# Mutating a minibinder against aspartate 1-decarboxylase

The target is aspartate 1-decarboxylase.

Target sequence: MQCTMLKAKLHQARVTHAELEYEGSCAIDGDLMDMAGILEYEQIQIYNIDNGERFETYAIRGEAGSKIISVNGAAAHKAQPGDRVIICAYANYTSAELINFKPSLIYMAEGNEVKGTSNAIPVQVA

Starting binder: MEEIIEILRKAKSIYKWKQNLWYIIAIELQNGDALQLPIKPKTRRLYIAKQDKKEAKEILKEAREYHEKVPAEEIIKIVEKVLQ

Every structure and every verdict on binding here is computed, not measured.

## N20G, I24L and E62L

With N20G, I24L and E62L, the modelled interface deteriorates relative to the starting binder, which remains the incumbent (the best design so far). The binder's loop residue N20 hydrogen-bonds to target S104 and the backbone of target M35 and A36, while its helix 2 residue E62 bonds to target S118 and N119. Glycine and leucine cannot supply those side-chain bonds, which may be why the mutant has no reliable placement. Binder I24 only grazes target T117.

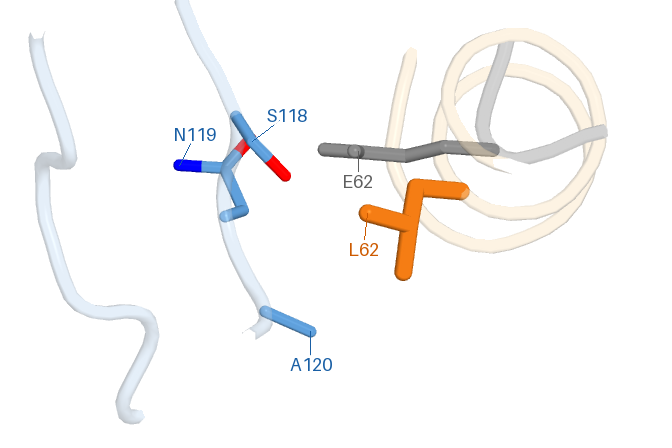
E62L beside target S118, N119 and A120, with the old side chain gray, the new one orange and target residues blue. These views use one predicted model apiece and draw its polar contacts as dashes; a bond that most other predictions lack is treated as absent in the text.

## A49M and K50D

A49M and K50D, both in the binder's strand 4, are predicted to impair binding. A49 rests against target V114 and K115, where methionine may be too bulky. K50 hardly reaches target K115, so reversing its charge probably offers little. The mutant's position is too uncertain to check either idea.

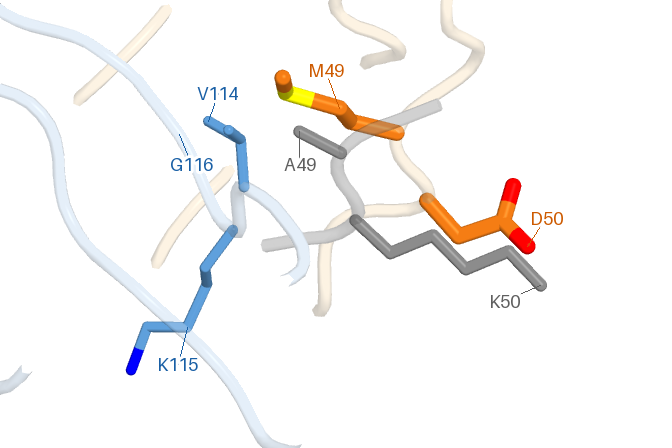
A49M and K50D next to target V114, K115 and G116.

## W22R, Q51N and E62T

The modelled interface deteriorates sharply under W22R, Q51N and E62T, and no dependable complex emerges. Binder W22, on strand 2, lies against D31, D34 and M35 of a target helix. Arginine might complement the acids, but it gives up a broad aromatic face. The other mutations shorten side chains that hydrogen-bond to the target, including Q51 to the backbone of target K115, so the blame may be shared.

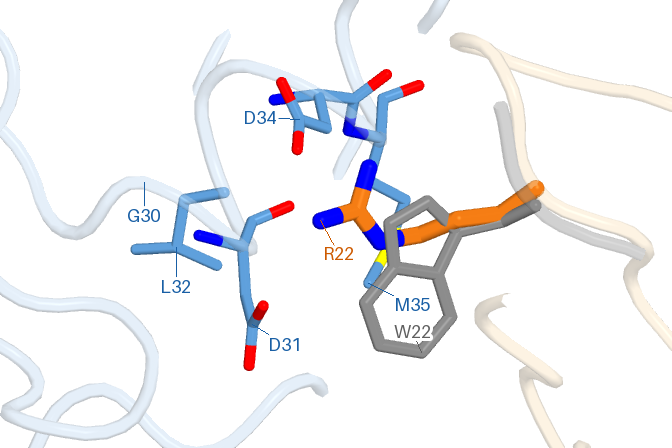
W22R laid onto the earlier design's pose, near target D31, D34 and M35.

## I24R and E58K

Combining I24R with E58K is predicted to impair binding. On binder strand 2, I24R likely introduces charge near the hydrophobic target residues M35 and I106. On helix 2, E58K reverses the charge of a residue touching target P122. Either could be costly, and the mutant docks too ambiguously to tell.

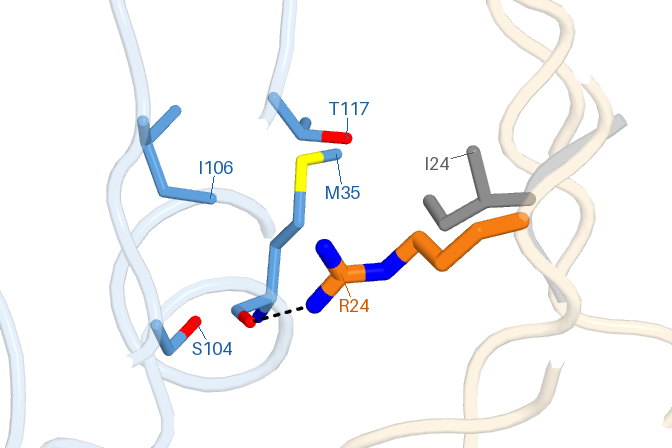
I24R with target M35, S104, I106 and T117.

## Q19V, N20S and E55D

For the Q19V, N20S and E55D mutant, the modelled interface deteriorates, leaving the binding mode unresolved. In the incumbent, Q19 on strand 1 touches target S104, N20 bonds to the end of the target helix, and E55 on helix 2 forms a salt bridge with target K115. Each replacement is shorter, so lost reach is a plausible cause.

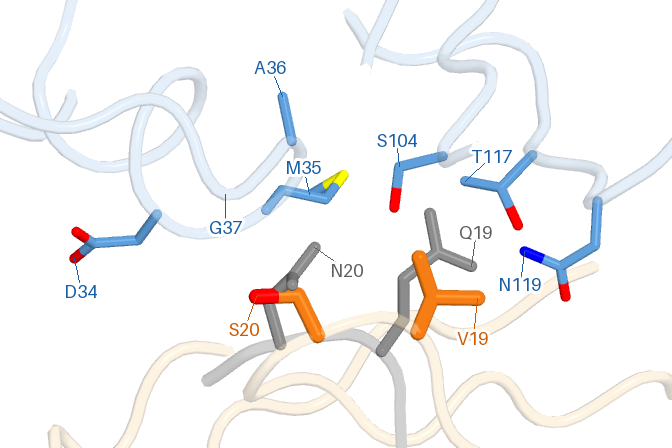
Q19V and N20S near target M35, A36, G37 and S104.

## N20L and E62S

N20L together with E62S is predicted to impair binding, and the binder cannot be placed with confidence. Leucine is roughly the size of asparagine but lacks the amide that engages the target backbone. Serine may fall short of target S118 and N119, which binder E62 reaches.

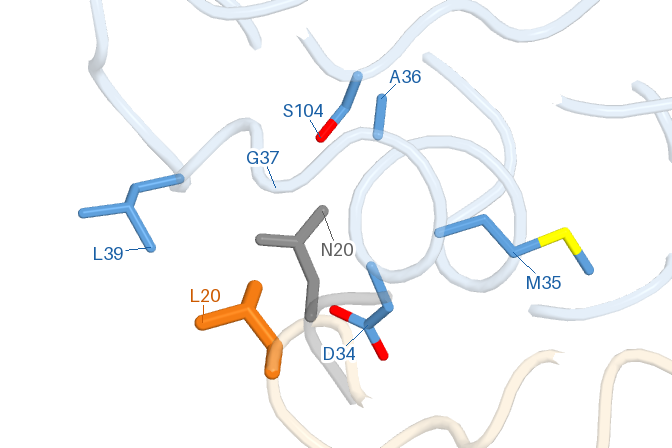
N20L facing target M35, A36, G37 and S104.

## N20G, L21D and I48G

When N20G, L21D and I48G are combined, the modelled interface deteriorates. With no trustworthy geometry for the mutant, the old contacts are the only guide. Binder L21 leans on target D34, so aspartate there would pair like charges. N20G removes the loop's amide, and I48G may loosen strand 4, although I48 only brushes target V114.

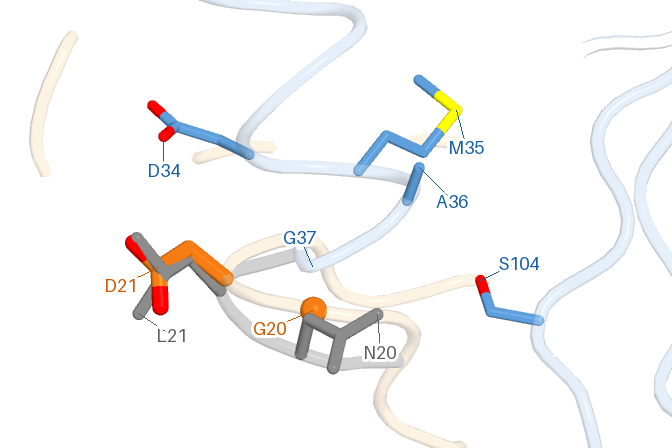
N20G and L21D alongside target D34, M35 and S104.

## N20M, Y47R and K50D

The mutations N20M, Y47R and K50D are predicted to impair binding. Binder Y47, on strand 4, both touches and hydrogen-bonds to target D31. Arginine could in principle pair with that acid, but no convincing arrangement appears. Since the N20 amide is lost too, this says little about arginine alone.

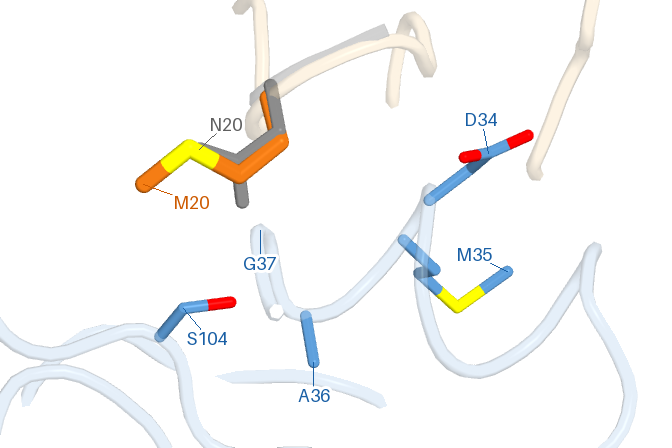
N20M beside target M35, A36, G37 and S104.

## Q19K and Q36Y

With Q19K and Q36Y, the modelled interface deteriorates and the binder's orientation becomes uncertain. Binder Q36, on strand 3, hydrogen-bonds to the side chain and backbone of target T117, a geometry tyrosine is unlikely to reproduce. Lysine at binder position 19 also adds charge near a partly hydrophobic surface.

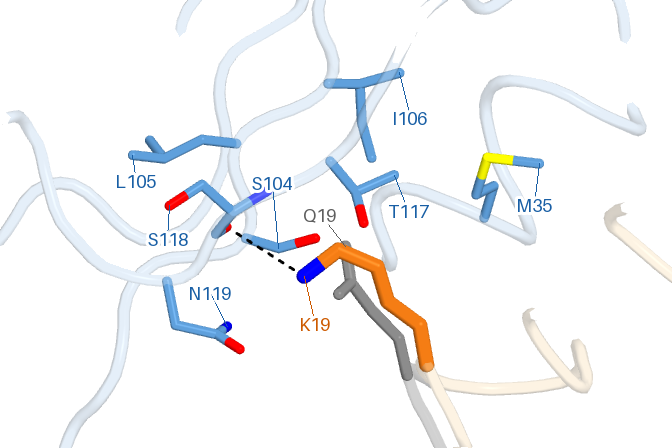
Q19K among target M35, S104, I106 and T117.

## Q36N and E58Y

Pairing Q36N with E58Y is predicted to impair binding. Asparagine keeps the amide but is a methylene shorter, perhaps too short for target T117. Tyrosine might stack against target P122, as aromatic rings often do with proline, but there is no reliable complex to support that.

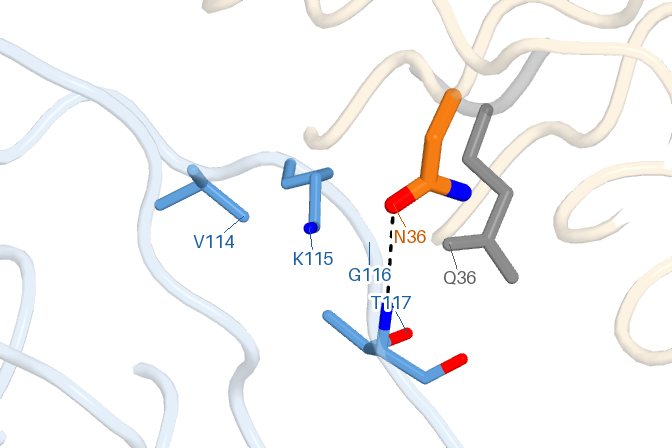
Q36N opposite target V114, K115, G116 and T117.

## I48F, E58M and E62D

The modelled interface deteriorates with I48F, E58M and E62D, and the docking is again unclear. The first two offer more hydrophobic surface near target V114 and P122, while E62D shortens the binder's reach toward target S118 and N119. The old contacts do not single out a cause.

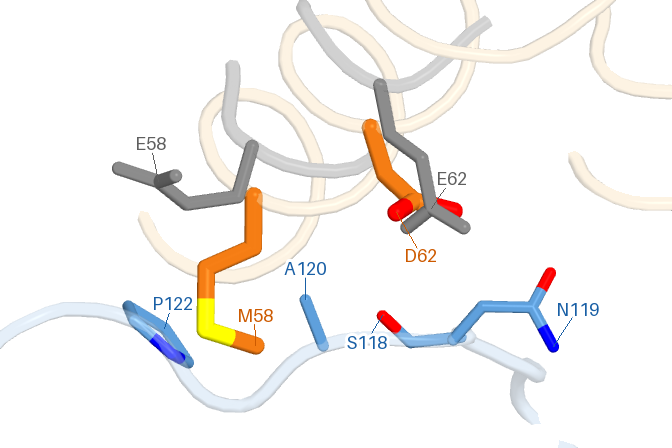
E62D and E58M near target S118, N119 and P122.

## I24E, P38A and E55L

Introducing I24E, P38A and E55L is predicted to impair binding. E55L removes the salt bridge to target K115, P38A trims a strand 3 residue that sits against target M35, and I24E adds an acid at the margin of the contact. Any of these could explain why the mutant finds no well-defined position.

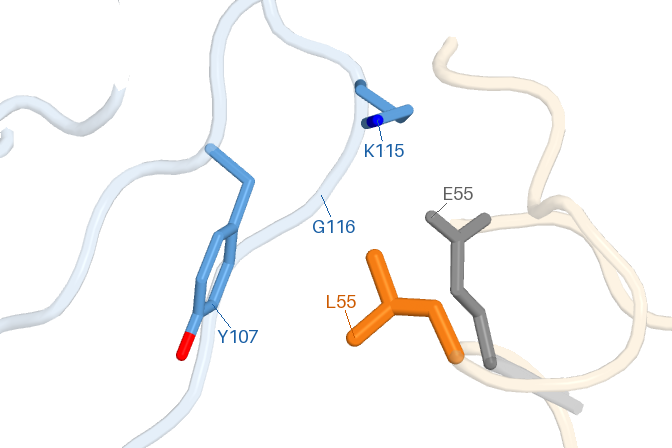
E55L with target Y107, K115 and G116.

## L21K and K40N

With L21K and K40N, the modelled interface improves, and this mutant becomes the incumbent. Binder K40, on strand 3, forms a salt bridge with target D34 but also lies close to the positive target R61. N40 makes no steady target contact, while binder K21 stays against D34 just as leucine does. Relief of repulsion from R61, or a positive charge better placed by D34, could account for the gain.

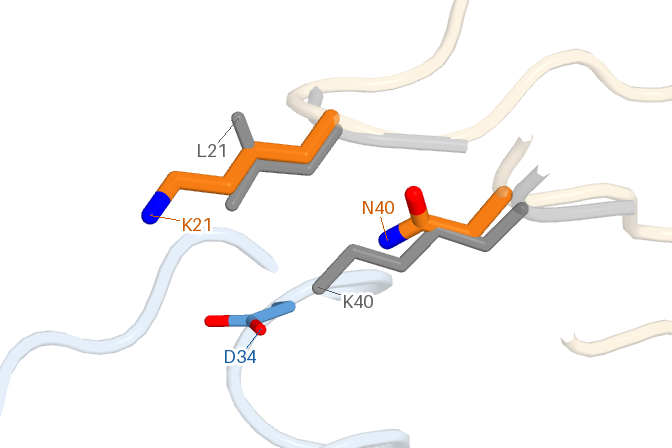
L21K and K40N around target D34.

## R45H, A49Y and K50Q

Added to the new incumbent, R45H, A49Y and K50Q are predicted to impair binding severely. All lie on binder strand 4. R45 forms a salt bridge with target D31 and touches target A64, a role the shorter, mostly neutral histidine would struggle to fill. Tyrosine at 49, like methionine earlier, may crowd target V114 and K115. No credible bound arrangement is available to confirm this.

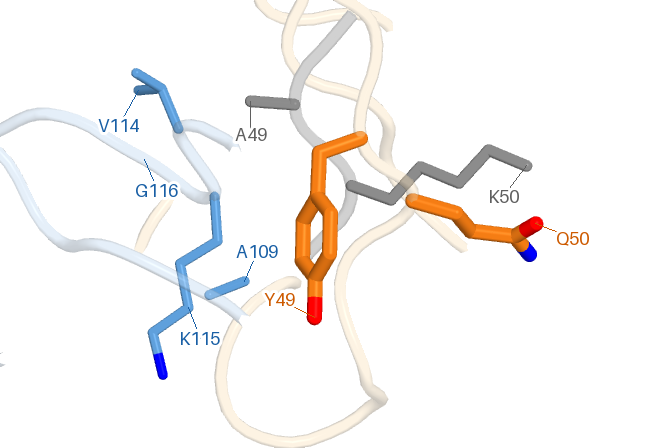
A49Y and K50Q beside target A109, V114 and K115.

## W17Y, Q19Y and W22V

Under W17Y, Q19Y and W22V, the modelled interface deteriorates. On binder strand 1, Y17 contacts target N119, which tryptophan only skims, and Y19 keeps the contact with target S104. V22 still meets target D34 and M35 but no longer D31.

Binder Q36 gains a hydrogen bond to target T117, and binder N40 gains bonds to target D31 and D34. However, the unmutated binder N20 loses its bonds to target M35, A36 and S104. Changing its neighbours seems to disturb the loop, at a cost the new bonds do not repay.

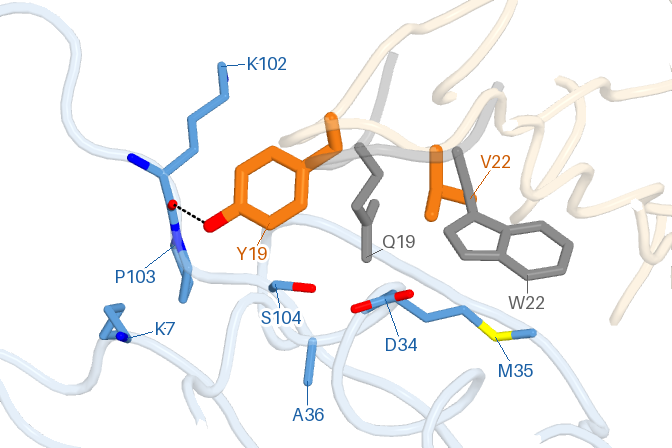
Q19Y and W22V near target D34, M35, A36 and S104.

## Q19L, W22F and P38Q

Q19L, W22F and P38Q are predicted to improve binding greatly, and all are carried forward. Binder L19 touches target M35 and T117 as well as S104, and F22 preserves tryptophan's contacts with target D31, D34 and M35. Q38 retains proline's contact with target M35 and extends to target V114, hydrogen-bonding to its backbone.

Elsewhere, binder K21 gains a backbone-to-backbone bond with target D34, and binder N40 bonds to target D31 and D34, this time with N20's bonds intact. Binder Q36 loses its bond to the target T117 backbone, and binder A49 and E55 stop pressing against target V114 and K115, respectively. A snugger fit around M35 plausibly outweighs these losses, though no single mutation can claim the credit.

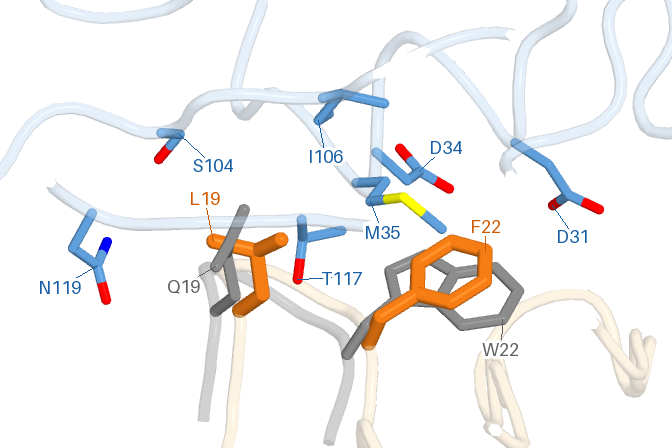
Q19L and W22F against target D31, D34, M35, S104 and T117.

## K42N, Q51H and E62Q

The modelled interface improves with K42N, Q51H and E62Q, making this mutant the incumbent. The binder's loop residue K42 pairs with target D34 while sitting near target R61, much like K40 earlier. N42 has no lasting target contact, and binder K21 now forms a salt bridge to D34. This suggests that the attraction is kept with less repulsion, although the other mutations may contribute. Binder H51 preserves the bond to the target K115 backbone, and binder position 62, already marginal, makes no steady contact as glutamine.

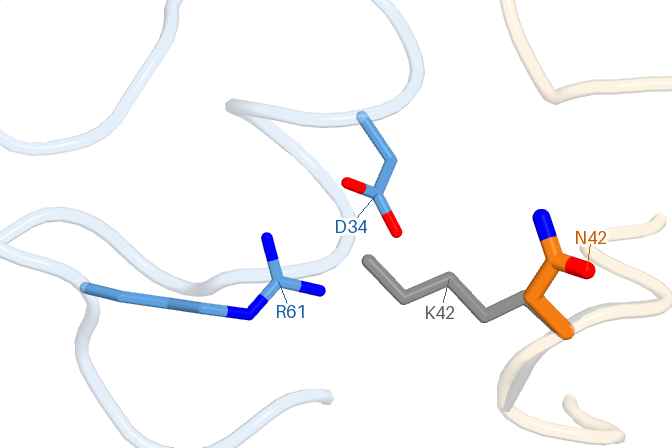
K42N with target D34 and R61.

## What this target wants from a binder

The best design carries Q19L, L21K, W22F, P38Q, K40N, K42N, Q51H and E62Q. Its interface is confidently modelled, and it is predicted to bind far better than the starting binder.

Final binder: MEEIIEILRKAKSIYKWKLNKFYIIAIELQNGDALQLQINPNTRRLYIAKHDKKEAKEILKQAREYHEKVPAEEIIKIVEKVLQ

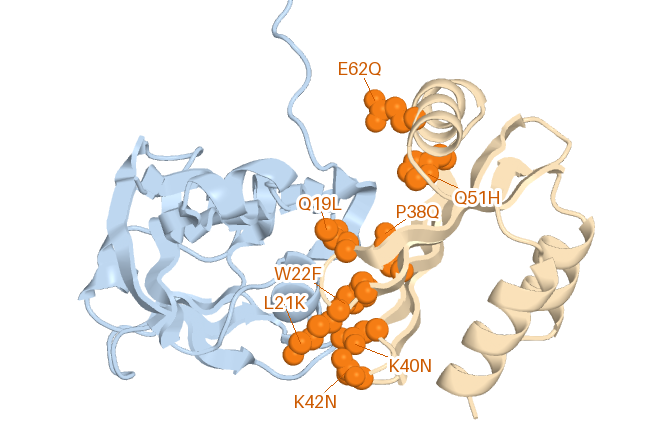
The whole final complex, with the target pale blue, the binder pale orange and side chains that differ from the start as orange spheres.

The predictions favor a binder centred on the target helix bearing D31, D34 and M35, though every mutant combines changes, so preferences at single positions are inferences. Around target M35, they favor leucine at binder position 19, an aromatic ring at 22, and a glutamine at 38 that reaches the target V114 backbone. Asparagine at binder position 20 secures the end of the helix, and every mutant that replaces it is predicted to bind worse.

For the target's acids, the predictions favor carefully placed charge: lysine at binder position 21 for target D34, and neutral asparagines at 40 and 42, where lysines approach target R61. Binder N40, T43 and Y47 provide hydrogen bonds to target D31, with binder R45 lying against it, while binder H51 holds the target K115 backbone.

The predictions argue against bulk at binder position 49, charge at 24, valine or arginine at 22, and any change that pulls N20 away from its hydrogen-bond partners.